# A minibinder against a CopY family transcriptional regulator

The target is a CopY family transcriptional regulator from Actinomycetes. Its site comprises a group of helices with an adjoining pair of strands, and the starting binder also reaches helical-looking sequence nearer the target's C terminus. The surface mixes aromatic and other nonpolar side chains with charged ones, notably arginines.

Target sequence: MKRREAGELERAVLAAVSSASAPLSVSEVLPMLDGAPAYTTVMTTLARLADKGALQRIRDGRAYRYQLAAPADAVDSAVTARRMGKLLGLGADRAGVLARFVDELDPQEERLLQQLLADRRHPDGPAADPEALRPAAGRTSRRR

The binder has 63 residues and forms two helices joined by a loop.

Starting binder sequence: SSEERRRRVRRELREFIRRFAREILNGNSFGGYNASDFSSLEELAEKVEAFEINADSYVDALD

In silico complex, binder last:
């Protein structure tokens, strides 16, 4: 019963972006779609289309915008920076981004992140220990 | 009111992004991503940052 979720939405999002003459933000794509999908669903769909190379993501001030990827210019500055970081092993800037986000995590989420950061040679996947990953109790997750 | 809506939407988006990171770290699929889509913590961090930037922009535009 999931026939209208991933593939159908992806095509609708791609069609919306391709119909525009300028790059679109998630907020601008959202009203163009039938069925009033959740913002987060459209956000992740655009991100996946950019990851696949179908769309180009552009940083525009305080937002990311998306347009069709040109075949000759499939490498944009964000993709290029990610490739260079991967080649040079430069994880520190991204760990810093997660650290700022972590200020709002509960203790279990924070410990899981610390575990990943401490093991630079870990498998490319998350930890296999489900107990370490069980959802945090709601009351422990807030900053006071 | 607009301020109440902004606070609620911000909370919802923040919870989504936090859950996204947690599920991927757990080896699960979430938000249309599989854990195998990320080859490093750096790739996950970049995605989280992008989601935060878009979420903040969306909340700021709510009136």

All structures and binding outcomes here are computed predictions, and none has been measured experimentally. Each design is compared with its parent, the best design up to that point. Substitutions are always in the binder, and residues of the target are identified as such.

## Contacts along the two helices

With Ile53Lys, the modelled interface deteriorates sharply. In the parent, Ile53 on the second helix rests against target Arg59, Ala63 and Tyr64, whereas the variant cannot be placed reliably. Lysine probably suits this patch poorly because it replaces a branched nonpolar surface with a positive charge beside an arginine.

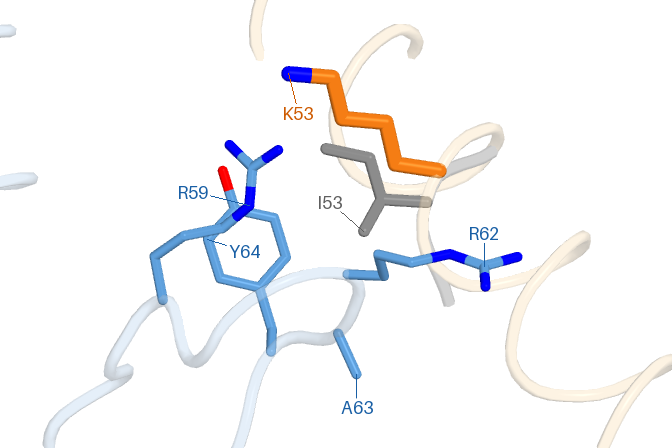
Ile53Lys is overlaid on the parent's pose near target Arg59, Ala63 and Tyr64, with the old side chain gray, the new one orange and target residues blue. Throughout, dashed lines are the polar contacts of just the one model drawn; only those that persist from model to model count as bonds in the text.

The design Arg14Tyr + Arg18Trp is far inferior by the score. Both arginines lie on the first helix, where Arg14 forms a salt bridge with target Glu104 and Arg18 forms one with target Glu109. No dependable binding arrangement emerges for the variant. Aromatic rings cannot replace these charge pairs, a likely cost, although the effects of the two substitutions cannot be separated.

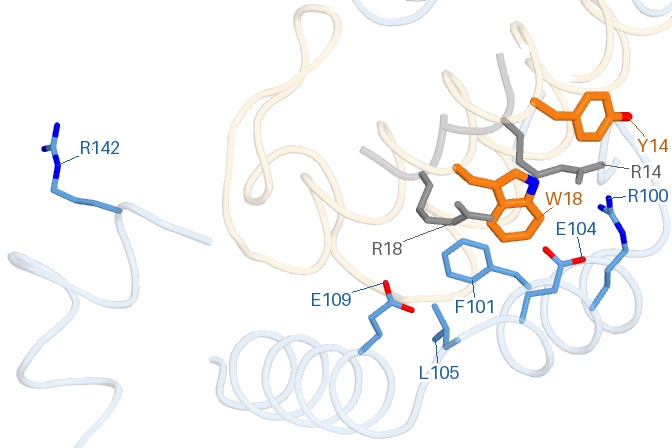
Arg14Tyr + Arg18Trp is shown with target Phe101, Glu104, Leu105 and Glu109.

Glu52Gln causes a large deterioration in the modelled interface. Glu52, on the second helix, lies against target Phe101, and with glutamine the binder's position becomes uncertain. The substitution keeps nearly the same shape while removing a charge, so that packing contact alone does not explain the loss.

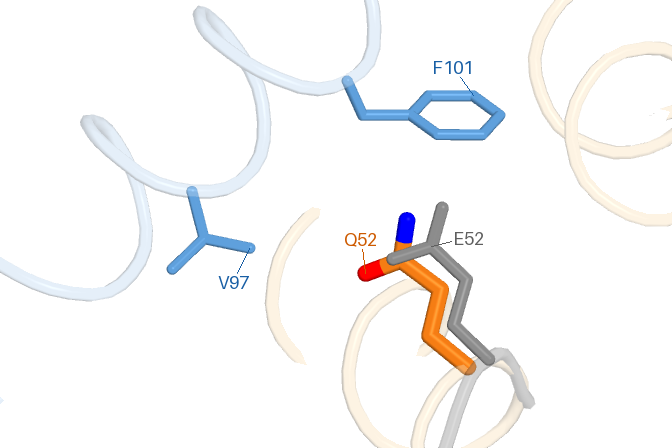
Glu52Gln is shown beside target Val97 and Phe101.

Glu52Phe also falls far below the parent by the score. A phenylalanine could in principle stack with target Phe101, which the glutamate touches, but the prediction yields no convincing complex. Since both an amide and an aromatic ring fare badly, the negative charge itself may matter here.

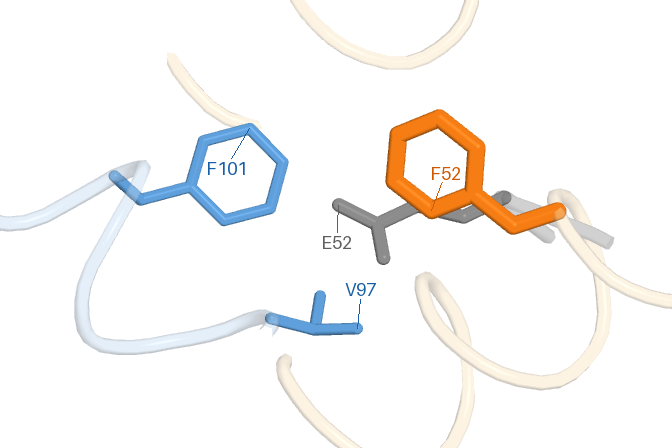
Glu52Phe appears with target Val97 and Phe101.

## The connecting loop

The modelled interface deteriorates with Ile24Val + Tyr33Pro. Ile24, on the first helix, has no lasting contact with the target. Tyr33, in the loop, lies against target Arg48 and hydrogen bonds to its backbone and to target Asp51. Proline cannot reproduce those bonds and restricts the loop, which may explain the variant's uncertain placement, though the valine could contribute.

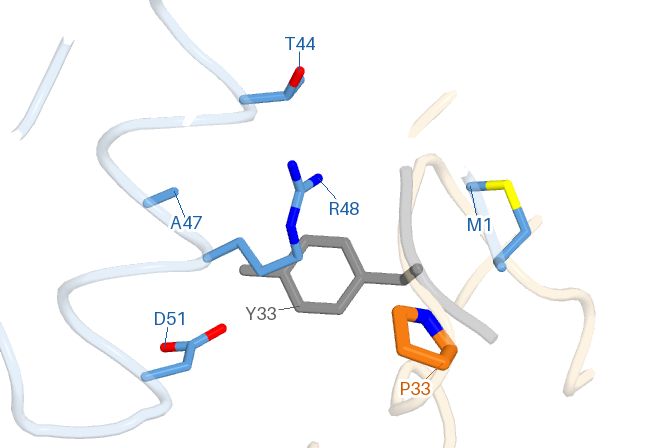
Tyr33Pro is shown with target Thr44, Ala47, Arg48 and Asp51.

Gly31His is inferior to the parent by the score. The backbone of Gly31 hydrogen bonds to target Thr44 and Arg48, holding the loop close to a target helix. The histidine design has no well-defined position on the target, so its contacts offer no explanation, but the ring may fit poorly at such close range.

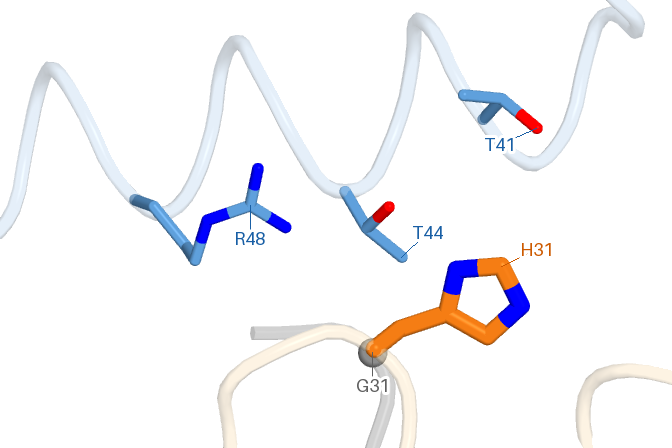
Gly31His appears beside target Thr41, Thr44 and Arg48.

Under Gly27Ile, the modelled interface deteriorates greatly. Gly27 makes no persistent target contact, and the variant is not reliably docked, so contacts do not account for the result. Glycine permits backbone angles that a β-branched residue resists, and the loop may depend on that freedom here.

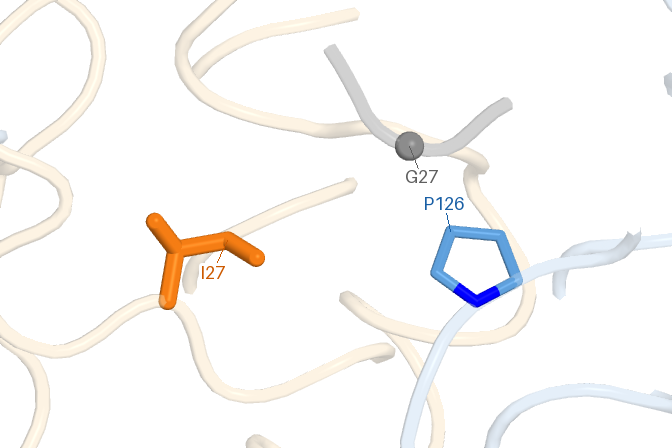
Gly27Ile is overlaid on the parent's pose near target Pro126.

## Charged and nonpolar faces of the helices

Arg18Glu gives a design that is much inferior by the score. Besides pairing with target Glu109, Arg18 touches target Leu105 and hydrogen bonds to the backbone of target Glu104. The variant has no settled position. Reversing the charge plausibly turns attraction into repulsion in this acidic neighbourhood.

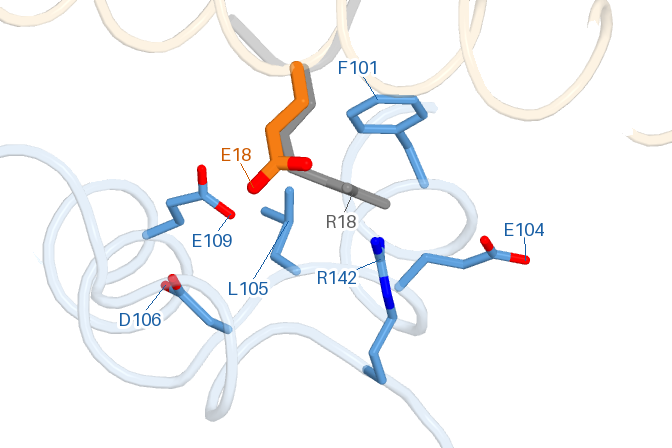
Arg18Glu is overlaid on the parent's pose with target Glu104, Leu105, Asp106 and Glu109.

A steep deterioration of the modelled interface follows Phe16Tyr + Glu42Asp. Phe16, on the first helix, nestles against target Thr40, Met43 and Thr44, while Glu42, on the second, lies along target Arg94. The variant's contacts cannot be assigned with confidence. An added hydroxyl may be costly to bury, and a shorter acid may lose reach, but neither effect is isolated.

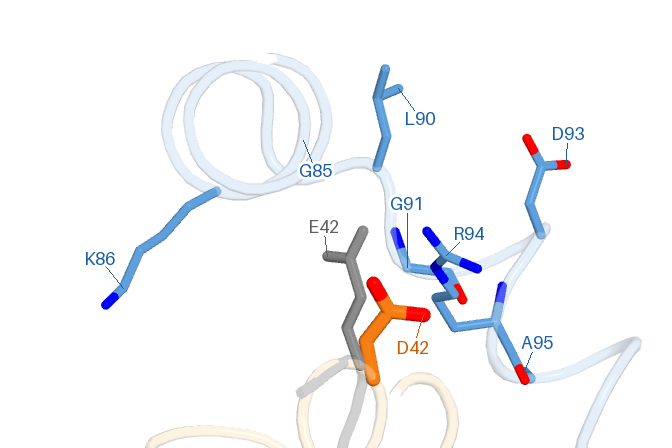
Glu42Asp is overlaid on the parent's pose near target Lys86, Leu90 and Arg94.

By the score, Ser39Glu + Lys47Arg is far inferior to the parent. Ser39, in the loop, has no regular target partner. Lys47, on the second helix, forms a salt bridge with target Asp51 close to target Arg57 and Arg82. A bulkier cation may be hard to fit among these like charges, although the new glutamate could equally underlie the variant's poorly defined complex.

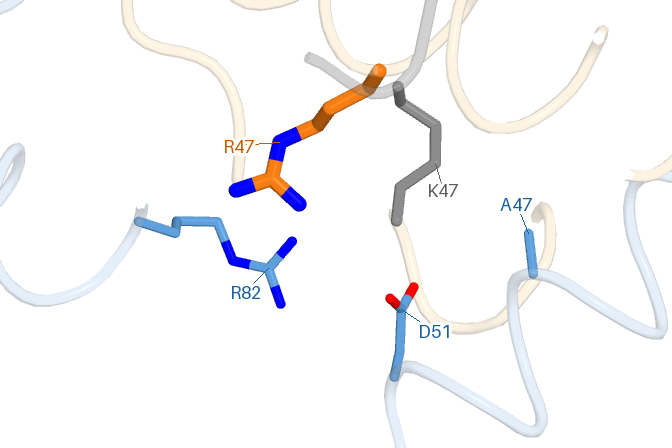
Lys47Arg is overlaid on the parent's pose with target Ala47, Asp51 and Arg82.

With Ile53Tyr, the modelled interface deteriorates severely. The isoleucine's packing against target Arg59, Ala63 and Tyr64 gives way to an uncertain arrangement. Lysine and tyrosine are both longer and more polar than isoleucine, which suggests that this patch prefers a compact nonpolar side chain.

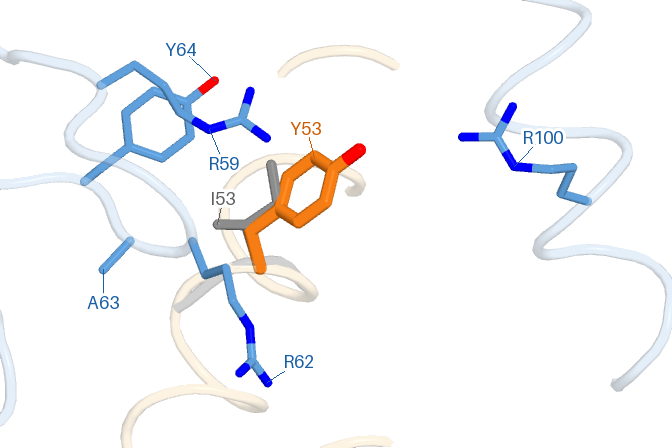
Ile53Tyr is overlaid on the parent's pose near target Arg59, Arg62, Ala63 and Tyr64.

Leu41Ile proves inferior by the score. Leu41, on the second helix, touches target Leu117, whereas the isoleucine meets target Leu98. The binder shifts, and its Ile17 loses contact with target Phe101. Moving the side chain's branch point appears to disturb packing well beyond the substituted residue.

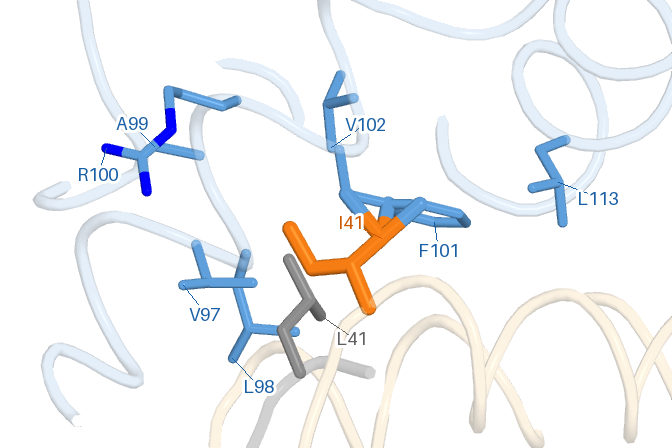
Leu41Ile is shown among target Val97, Leu98, Phe101 and Leu113.

## The loop and the far end of the second helix

With Leu25Glu + Gly31Glu, the modelled interface improves greatly, and this design becomes the parent. Leu25, on the first helix, rests on target Leu116, while Glu25 has no consistent partner. In the loop, Glu31 keeps the backbone hydrogen bond to target Arg48 and packs against target Thr44 in place of the glycine's hydrogen bond there.

The binder also shifts, and its Ile17, Arg18 and Glu42 lose their packing against target Phe101, Leu105 and Arg94, respectively. An acid near target Arg48 may be electrostatically favorable, and removing the leucine may free the binder to settle differently. Neither substitution is tested alone, so the credit belongs to the pair.

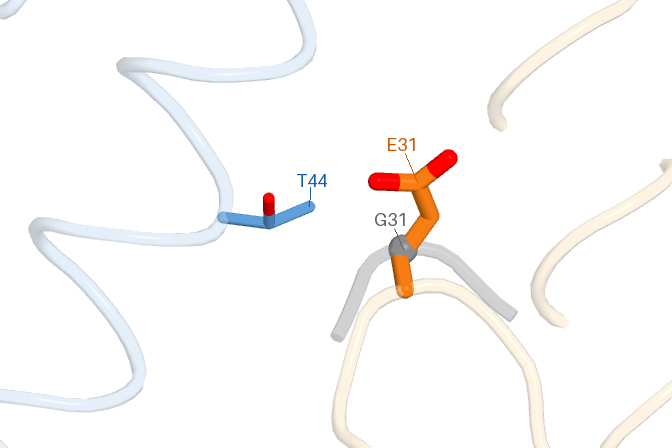
Gly31Glu is shown beside target Thr44.

Ser57Glu is superior to the new parent by the score and is carried forward as well. Ser57, on the second helix, only grazes target Arg62 and Ala63. The longer glutamate hydrogen bonds to target Ser27 and packs against target Ala63. These gains apparently outweigh the loss of contact between binder Phe51 and target Thr44.

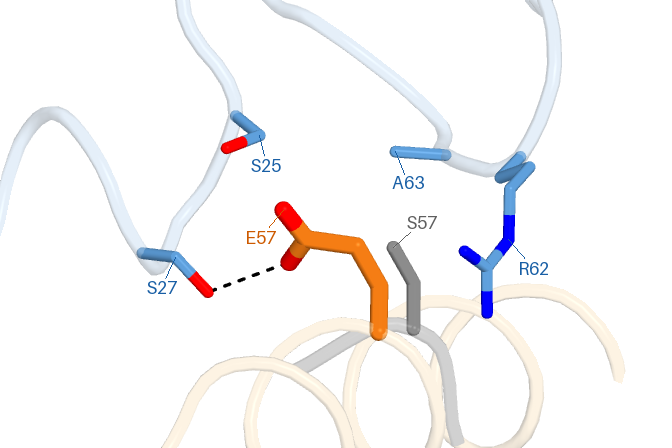
Ser57Glu appears with target Ser25, Ser27, Arg62 and Ala63.

Glu31Arg makes the modelled interface deteriorate sharply. In the parent, Glu31 hydrogen bonds through its backbone to target Arg48, while the arginine design finds no reliable placement. Arginine has the same backbone groups, so the side chain is the likely cause, perhaps through its bulk or repulsion from the target arginine.

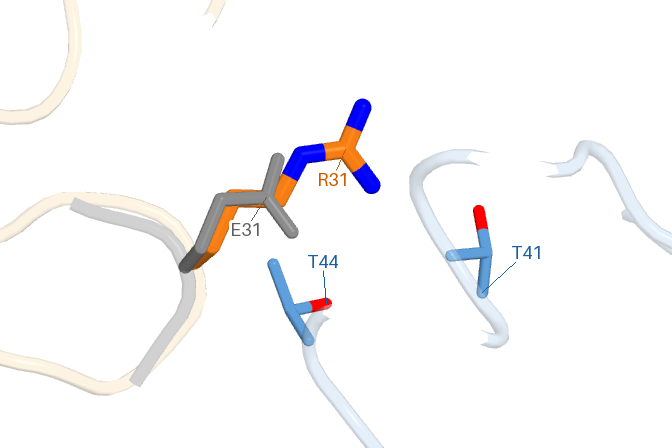
Glu31Arg is overlaid on the parent's pose near target Thr41 and Thr44.

The design Tyr33Phe + Tyr58Ile is greatly inferior by the score. Tyr33 packs against and hydrogen bonds to target Ala47, Arg48 and Asp51, and Tyr58, on the second helix, covers target Ser27, Leu30 and Tyr39. Phenylalanine lacks the hydrogen-bonding hydroxyl, and isoleucine lacks the broad ring. Either loss, or both, could explain why no clear complex is predicted.

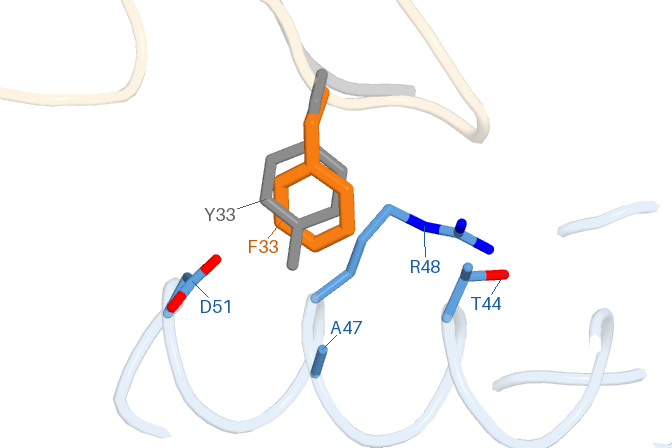
Tyr33Phe is overlaid on the parent's pose with target Thr44, Ala47, Arg48 and Asp51.

For Ala55Leu + Glu57Arg, the deterioration of the modelled interface is large. Ala55, on the second helix, makes a backbone hydrogen bond to target Tyr39, and Glu57 engages target Ser27 and Ala63. The variant cannot be positioned with confidence. Leucine may crowd a close backbone approach, and arginine may be repelled by target Arg62, but their shares are unknown.

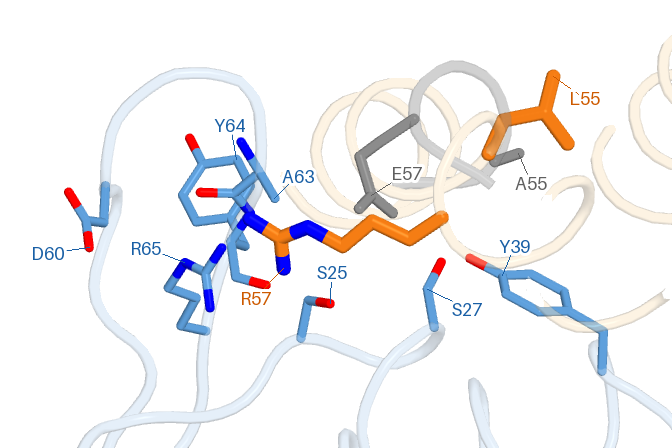
Ala55Leu + Glu57Arg is overlaid on the parent's pose near target Ser27, Tyr39, Ala63 and Tyr64.

## The interface as a whole

The best design carries Leu25Glu + Gly31Glu + Ser57Glu. It is far superior to the start by the score, and its interface is predicted with confidence.

Best binder sequence: SSEERRRRVRRELREFIRRFAREIENGNSFEGYNASDFSSLEELAEKVEAFEINADEYVDALD

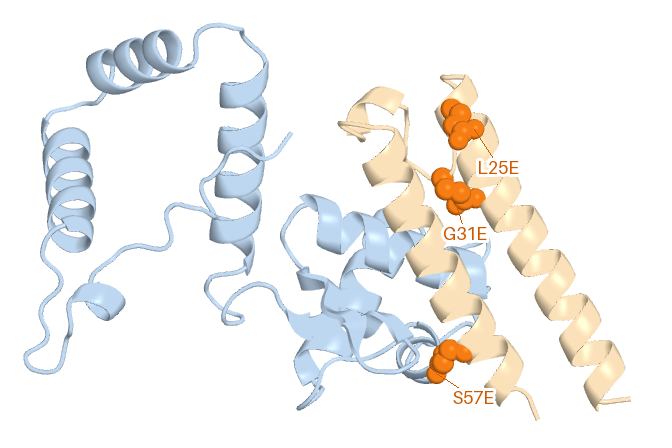
The whole complex is shown with the target pale blue, the binder pale orange and the side chains of Leu25Glu + Gly31Glu + Ser57Glu as orange spheres.

The predictions favor a binder centred on the target's helices and strands from Ser25 to Tyr66. Its nonpolar core places Leu13 and Tyr58 against target Tyr39, Phe16 and Phe51 against target Met43, and Ala50 and Ile53 against target Tyr64. Of these, only position 53 is varied alone, and it prefers isoleucine to lysine or tyrosine.

Around this core, the favored polar residues are a glutamate at 31 near target Arg48, accompanied by Glu25, a tyrosine at 33 and a lysine at 47 to engage target Asp51, and a glutamate at 57 to reach target Ser27. Binder Asn54 and Ala55 make backbone hydrogen bonds to target Tyr39, and binder Asp60 pairs with target Arg62, although positions 54 and 60 are never varied.

The predictions disfavor new positive charge at 31 and 53, and possibly at 57, all near target arginines. They also disfavor the paired substitutions that replace Phe16, Tyr33 or Tyr58. In the starting background they favor keeping Arg18, Gly27, Leu41 and Glu52, so these should not be assumed free to change merely because they lie outside the best design's modelled interface.